# Designing a nanobody against lysozyme

The target is lysozyme: MNYQKLIDQVKVDEGLRLKPYKCSEGWLNIGYGRNLETSGISEKEAEEMLLSDLENCESQLLKEGLIGRQHNGARNAVLINMCFQIGFQGLLKFKKTLNYLLLSDYENASTEMLDSKWAKQTPNRARELSEQM

The starting nanobody, numbered sequentially along its chain: QVQLQESGGGLVQAGGSLRLSCAASGSTFSIYAMGWYRQAPGKEREFVATITKGGLALYADSVKGRFTISRDNAKNTVYLQMNSLKPEDTAVYYCAVGAYSVSGPYPYRSYWGQGTQVTVSS

Modelled complex:
Amino acid sequence: MNYQKLIDQVKVDEGLRLKPYKCSEGWLNIGYGRNLETSGISEKEAEEMLLSDLENCESQLLKEGLIGRQHNGARNAVLINMCFQIGFQGLLKFKKTLNYLLLSDYENASTEMLDSKWAKQTPNRARELSEQM
Amino acid sequence: QVQLQESGGGLVQAGGSLRLSCAASGSTFSIYAMGWYRQAPGKEREFVATITKGGLALYADSVKGRFTISRDNAKNTVYLQMNSLKPEDTAVYYCAVGAYSVSGPYPYRSYWGQGTQVTVSS
């Protein structure tokens, strides 16, 4: 059997949908007909998605000059982690925190992170990241 | 190692405009961020606007929509276009840069100008 021919046939038969959609039976699907409600995703797929999402955050933060050699690795990881959780636009709302970081004022940056809606909504995560900063 | 030269301050009536400039010079360095800060009498210094290496501009809420920060990477110069000025914008405006110096152990440091007075009359 030509396995590539099978793959191509299934791609045509199912079509590609990159956002959740309901099939004719009302189940939530994604991709090439994957049933999210019964099949979900595997641990391997979750890890691949996580790596891709973190790389996207890191790439955007590097492009904009918000991470890099100006911080140690732990501080760069804090910004990537925040970007992953709340998105790049969400991170940009932390104007005072980002300004303190641009001035190498890490103590005030860590304190300012905790004065936020994000910190109230996810207090354990915010405390851990502030201490890591 | 990084020397900052500010210009463009002065006296202006409310509703007017001013453009501040700050040029960075010195030994070999990599500038990550350039910004403007201000300090009014009896108040703490506050963030006004910062522009990152990638061109991302951050503004304090009090100046957003009225001030525009920009940079000329070839000249290592940052500008602050201040429009629709209000008396509460009266302050000493400081240029600041965050830069990596190639001398010594290569630490990231902030460098500050001496400040320029902006006075907005009512």

All structures and binding changes here are computed predictions, not measurements.

1. The first design combines Gly55→Met in CDR2 with Gly98→Gln and Tyr100→Trp in CDR3. Gly55 has no steady contact, Gly98 grazes lysozyme's Leu102, and Tyr100 lies against its Arg69. Together, the replacements seem unfavorable to predicted binding. No reliable pose emerges; all three add bulk, but the cost cannot be assigned to any one.

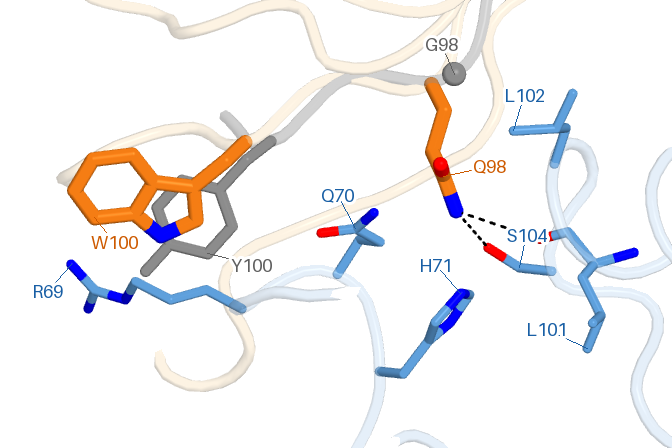
Gly98→Gln and Tyr100→Trp near lysozyme's Arg69, Gln70 and Leu102, with old side chains gray, new ones orange and target residues blue. The close-ups each come from a single predicted structure, whose polar contacts are dashed; only those that persist from model to model count as bonds in the text.

2. Next come Leu58→Tyr in CDR2 and Tyr108→Glu and Ser110→Asn in CDR3. Leu58 rests on lysozyme's Leu98 and Ser110 on its Leu103, while Tyr108 touches its Gln70, Leu102 and Ser104 and hydrogen-bonds to the Leu102 backbone. With these in place, expected affinity is lower. The pose is uncertain, perhaps because several contacts are disturbed at once.

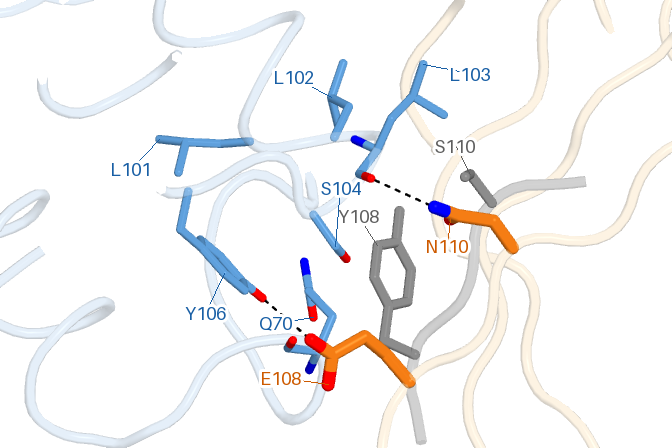
Tyr108→Glu and Ser110→Asn beside lysozyme's Gln70, Leu102, Leu103 and Ser104.

3. This design carries Lys53→Gly in CDR2 with Gly98→Leu and Arg109→Glu in CDR3. Lys53 has no lasting contact, while Gly98 and Arg109 only brush the target's Leu102 and Ser104, respectively. Against the running best, it is predicted to be a poorer binder. No dependable pose results, and such slender contacts do not explain why.

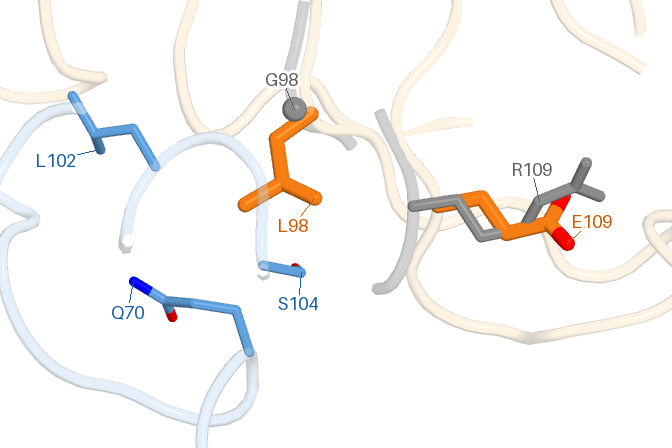
Gly98→Leu and Arg109→Glu near lysozyme's Gln70, Leu102 and Ser104.

4. Leu56→Ala shortens a CDR2 side chain that nestles against lysozyme's Glu64, Leu66 and Leu92. According to the model, this decreases binding. The pose is unresolved, but a methyl group probably cannot cover the two target leucines as leucine does.

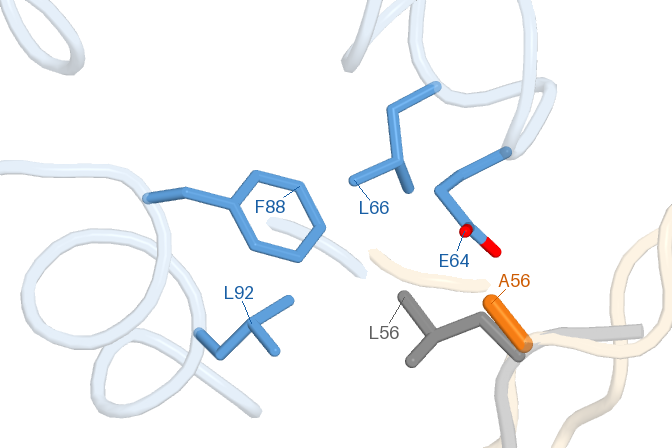
Leu56→Ala overlaid on the earlier pose, with lysozyme's Glu64, Leu66, Phe88 and Leu92.

5. Thr50→Leu replaces a CDR2 residue that hydrogen-bonds to the target's Asn99 and touches its Leu102. The computed verdict is destabilizing for binding. No convincing pose is found. Leucine lacks the hydroxyl and takes more room, and either could matter.

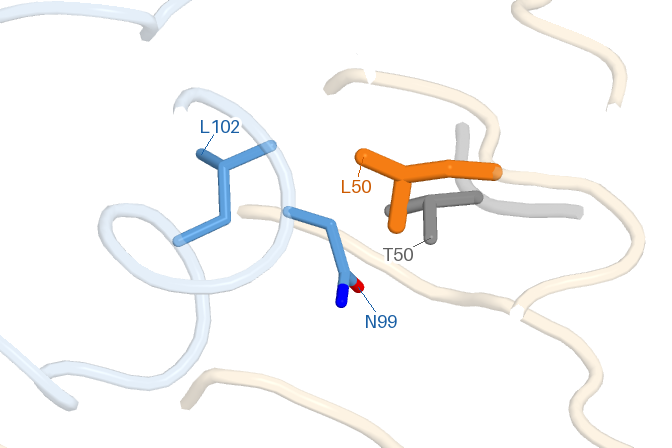
Thr50→Leu next to lysozyme's Asn99 and Leu102.

6. Lys53→Pro and Ala57→Ile in CDR2 accompany Arg109→Glu in CDR3. Of the old residues, only Arg109 reaches lysozyme, skimming its Ser104. The combination appears unfavorable to modelled binding. The pose is unsettled; proline might strain the loop, but the contacts offer no explanation.

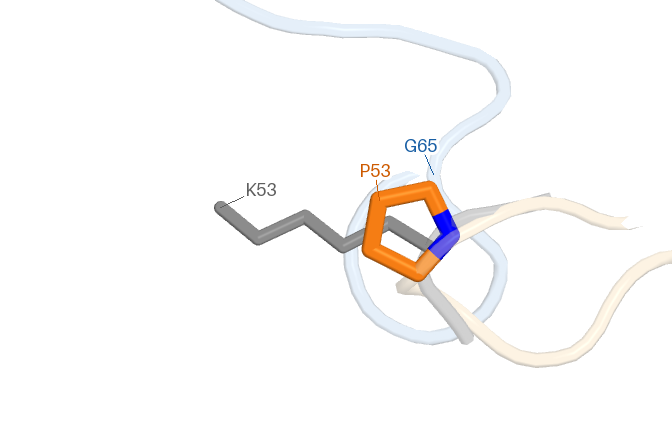
Lys53→Pro overlaid on the earlier pose, near lysozyme's Gly65.

7. Tyr108→Arg exchanges the CDR3 ring that lies on lysozyme's Gln70, Leu102 and Ser104 and bonds to the Leu102 backbone. Once it is in the sequence, predicted affinity is higher, and this becomes the running best. Arg108 hydrogen-bonds to the backbone of the target's Arg69 and Gln70 and leans on Gln70 and His71. The nanobody's Tyr32 gains contacts with Leu102 and Ser104, and its Thr52 with Gly65. Engaging the target loop's backbone probably helps, as may freeing room for Tyr32.

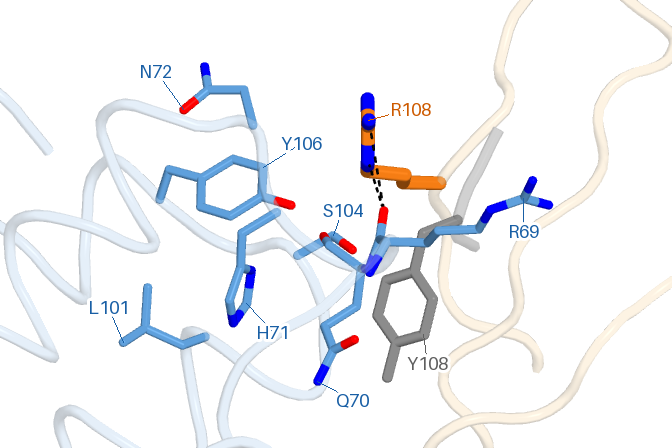
Tyr108→Arg beside lysozyme's Arg69, Gln70 and His71.

8. Thr50→Asn and Gly54→Asn in CDR2 join Arg109→Gln in CDR3. Thr50 holds lysozyme's Asn99 and Leu102, Gly54 skirts its Lys63, Glu64 and Gly65, and Arg109 grazes its Ser104. The design is predicted to bind far more poorly than the running best. With no trustworthy pose, I can only suspect crowding at positions 50 or 54.

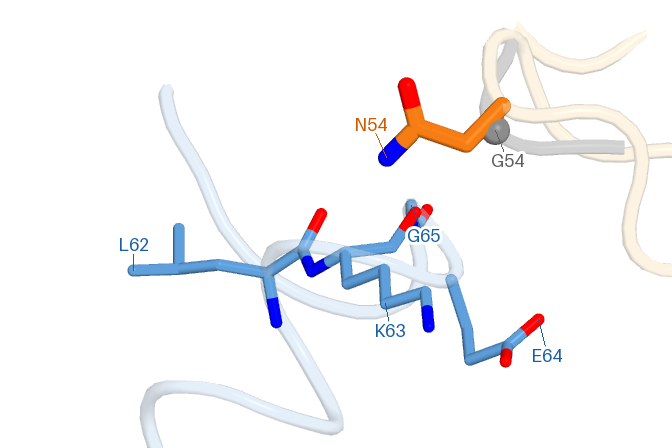
Gly54→Asn overlaid on the earlier pose, near lysozyme's Lys63, Glu64 and Gly65.

9. Here the replacements are Thr50→Arg, Tyr100→Phe and Ser110→Gly. The old residues meet the target at Asn99 and Leu102, at Arg69, and at Leu103, respectively. The model has binding decreasing sharply, and cannot place the nanobody with confidence. A long, charged arginine may fit threonine's site badly, though the other replacements could contribute.

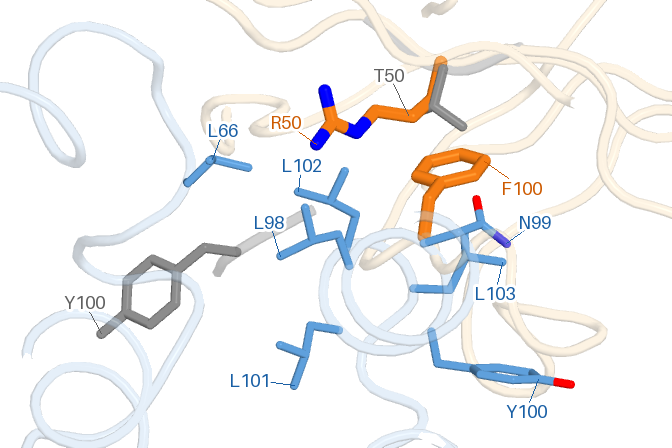
Thr50→Arg and Tyr100→Phe overlaid on the earlier pose, with lysozyme's Leu98, Asn99 and Leu102.

10. Tyr32→Trp enlarges a CDR1 ring that touches lysozyme's Gln70 and Leu102 and hydrogen-bonds to its Ser104. The change is computed to stabilize binding and is carried forward. Trp32 keeps both packing partners and bonds to the Leu102 backbone instead. The indole may simply suit this partly nonpolar surface better than the phenol.

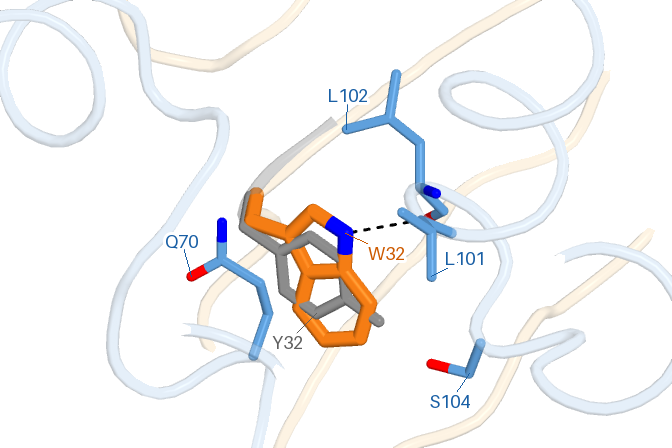
Tyr32→Trp against lysozyme's Gln70, Leu102 and Ser104.

11. Trp32→Tyr comes with Gly54→Asp and Ser110→Arg. Trp32 covers the target's Gln70 and Leu102, Gly54 passes close to its Lys63 and Glu64, and Ser110 sits on its Leu103. The set looks strongly unfavorable to predicted binding, and yields no reliable pose. Besides undoing the last gain, it may bring an acid near Glu64 and a bulky charge onto Leu103.

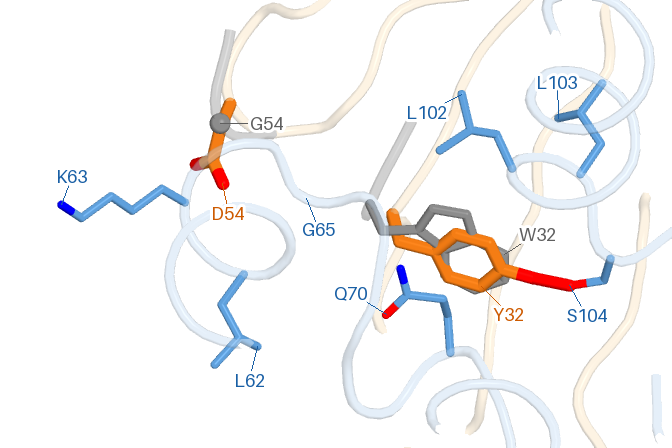
Trp32→Tyr and Gly54→Asp near lysozyme's Lys63, Gly65, Gln70 and Leu102.

12. This design has Tyr59→Pro in CDR2 and Tyr106→Asn and Arg108→Asp in CDR3. Tyr59 just reaches lysozyme's Lys95, the nanobody's Tyr106 has no steady partner, and Arg108 grips the target's Arg69–His71 stretch. Expected affinity is essentially unchanged, so the running best stays. Pro59 makes a backbone hydrogen bond to Lys95, Asn106 stays free, and Asp108 touches Gln70 and bonds to lysozyme's own Tyr106. The framework's Phe47 gains contact with the target's Lys95 and Lys96, and its Ala96 with Leu103. These gains may offset the lost arginine bonds; positive charge at 108 appears dispensable.

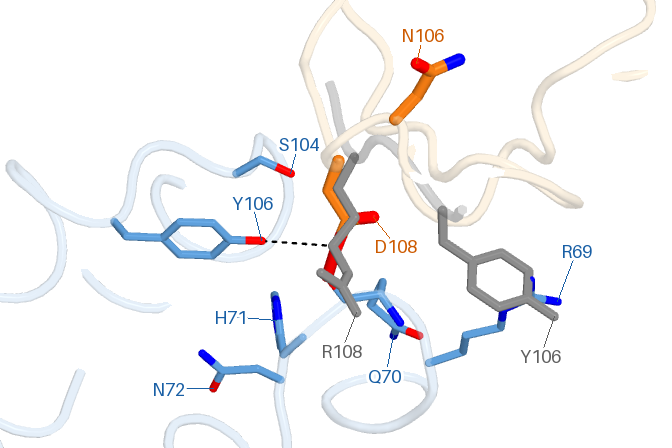
Arg108→Asp and Tyr106→Asn near lysozyme's Arg69, Gln70 and Tyr106.

13. Trp32→Phe is combined with Pro107→Asp and Arg108→Gly. Trp32 lies on lysozyme's Gln70 and Leu102, Pro107 has no stable contact, and Arg108 bonds to the backbone of its Arg69 and Gln70. This is predicted to be a better binder and becomes the running best. Phe32 retains the packing without tryptophan's hydrogen bond, and Asp107 brushes Arg69 and Gln70. The Gly108 backbone bonds to the Gln70 backbone and to Ser104, while the nanobody's Tyr106 settles on Arg69. CDR3 may now approach more closely, though no replacement can take sole credit.

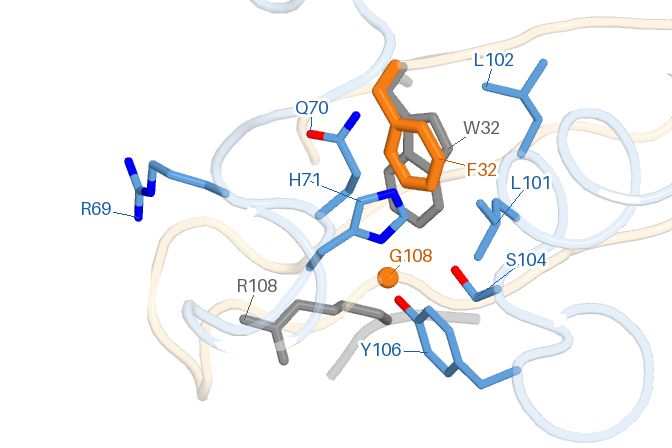
Arg108→Gly and Trp32→Phe beside lysozyme's Arg69, Gln70, Leu102 and Ser104.

14. Leu58→Asn, Gly108→Lys and Ser110→Asn alter residues that meet lysozyme at Leu98, at Gln70 and Ser104, and at Leu103, respectively. According to the model, binding decreases greatly. No firm pose remains. Polar amides may suit the target's leucines poorly, or lysine may disturb the close backbone approach.

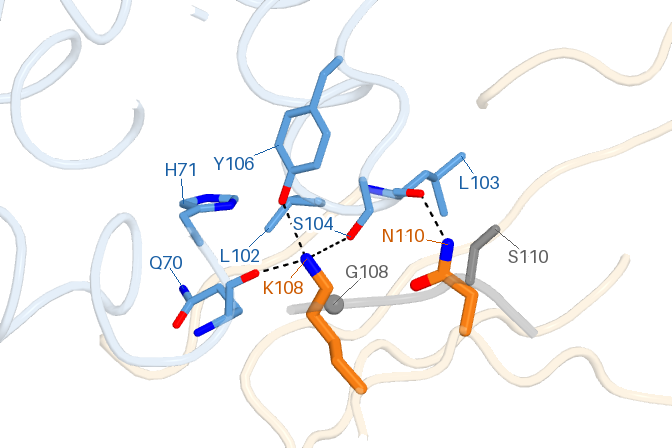
Gly108→Lys and Ser110→Asn near lysozyme's Gln70, Leu103 and Ser104.

15. Ala57→Thr and Tyr59→Phe in CDR2 come with Gly104→Asp in CDR3. Only Tyr59 has a steady contact, from its backbone to the target's Lys95. The computed effect is stabilizing for binding, and all three are kept. Phe59 preserves that bond, while Thr57 and Asp104 make no lasting contacts. The nanobody's Tyr106, however, gains a backbone-to-backbone bond with lysozyme's Arg69 and packing against His71 and Asn72. The benefit is probably indirect, perhaps through the shape of CDR3.

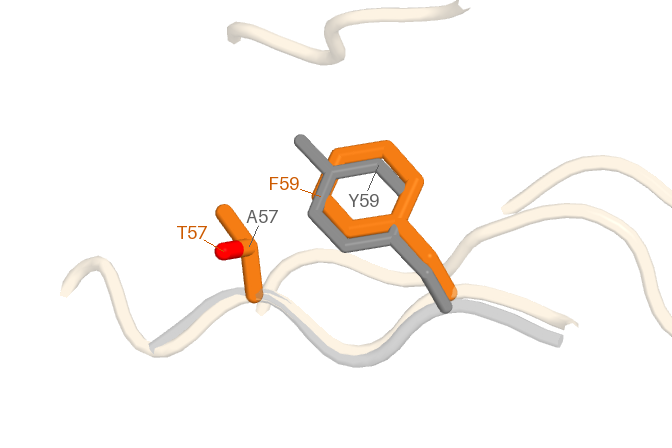
Tyr59→Phe and Ala57→Thr, with no target residue close enough to draw.

16. Ala33→Met in CDR1 joins Thr50→Lys and Gly108→Gln. Ala33 and Thr50 both touch lysozyme's Leu102, Thr50 bonds to its Asn99, and Gly108 to its Gln70 and Ser104. The set seems highly unfavorable to predicted binding. No credible pose emerges, plausibly because longer side chains crowd sites held by small residues.

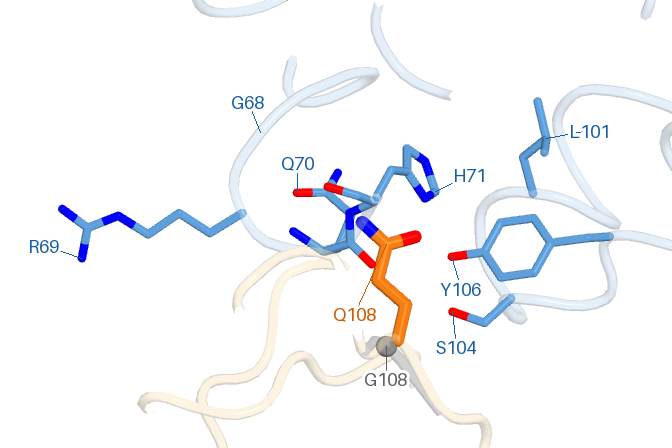
Gly108→Gln overlaid on the earlier pose, near lysozyme's Arg69, Gln70 and Ser104.

The best overall is design 15, predicted to bind far better than the start, with a moderately confident interface: QVQLQESGGGLVQAGGSLRLSCAASGSTFSIFAMGWYRQAPGKEREFVATITKGGLTLFADSVKGRFTISRDNAKNTVYLQMNSLKPEDTAVYYCAVGAYSVSDPYDGRSYWGQGTQVTVSS

It differs from the start by Tyr32→Phe, Ala57→Thr, Tyr59→Phe, Gly104→Asp, Pro107→Asp and Tyr108→Gly.

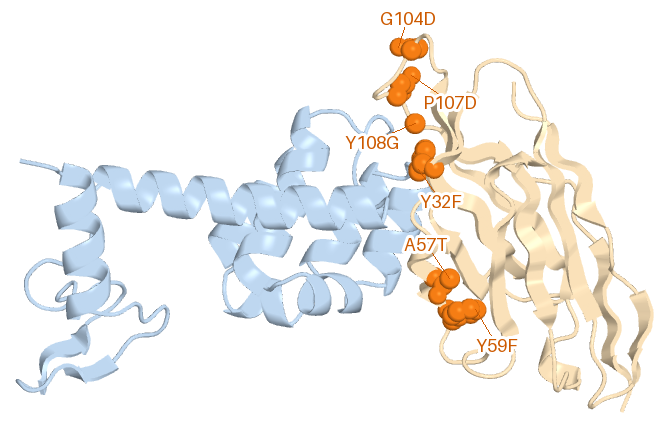
The final complex, with lysozyme pale blue, the nanobody pale orange and side chains changed from the start as orange spheres.

The predictions favor a nanobody that surrounds lysozyme's Leu102 with an aromatic ring at 32, a small Ala33, and threonines at 50 and 52, which also hydrogen-bond to the target's Asn99 and Glu64 backbone. They favor keeping the hydrophobic Leu56 against the target's Leu66 and Leu92. In the final model, the nanobody's Tyr37, Ser110 and Trp112 cover Leu103, its Phe47 meets Asn99, and its Asp61 and residue 59 backbone hold Lys95.

Lysozyme's Arg69–Asn72 loop appears to reward backbone hydrogen bonds and aromatic packing, supplied by the nanobody's Gly108, Tyr100 and Tyr106. Position 108 accommodates arginine or glycine, depending on its neighbors.

The predictions argue most directly against shortening Leu56 or putting leucine at 50, and every design with a larger residue at 50 fares worse. Adding side chains at Gly54 or Gly98, or replacing Leu58 or Ser110, also looks risky, though these are only tested alongside other replacements.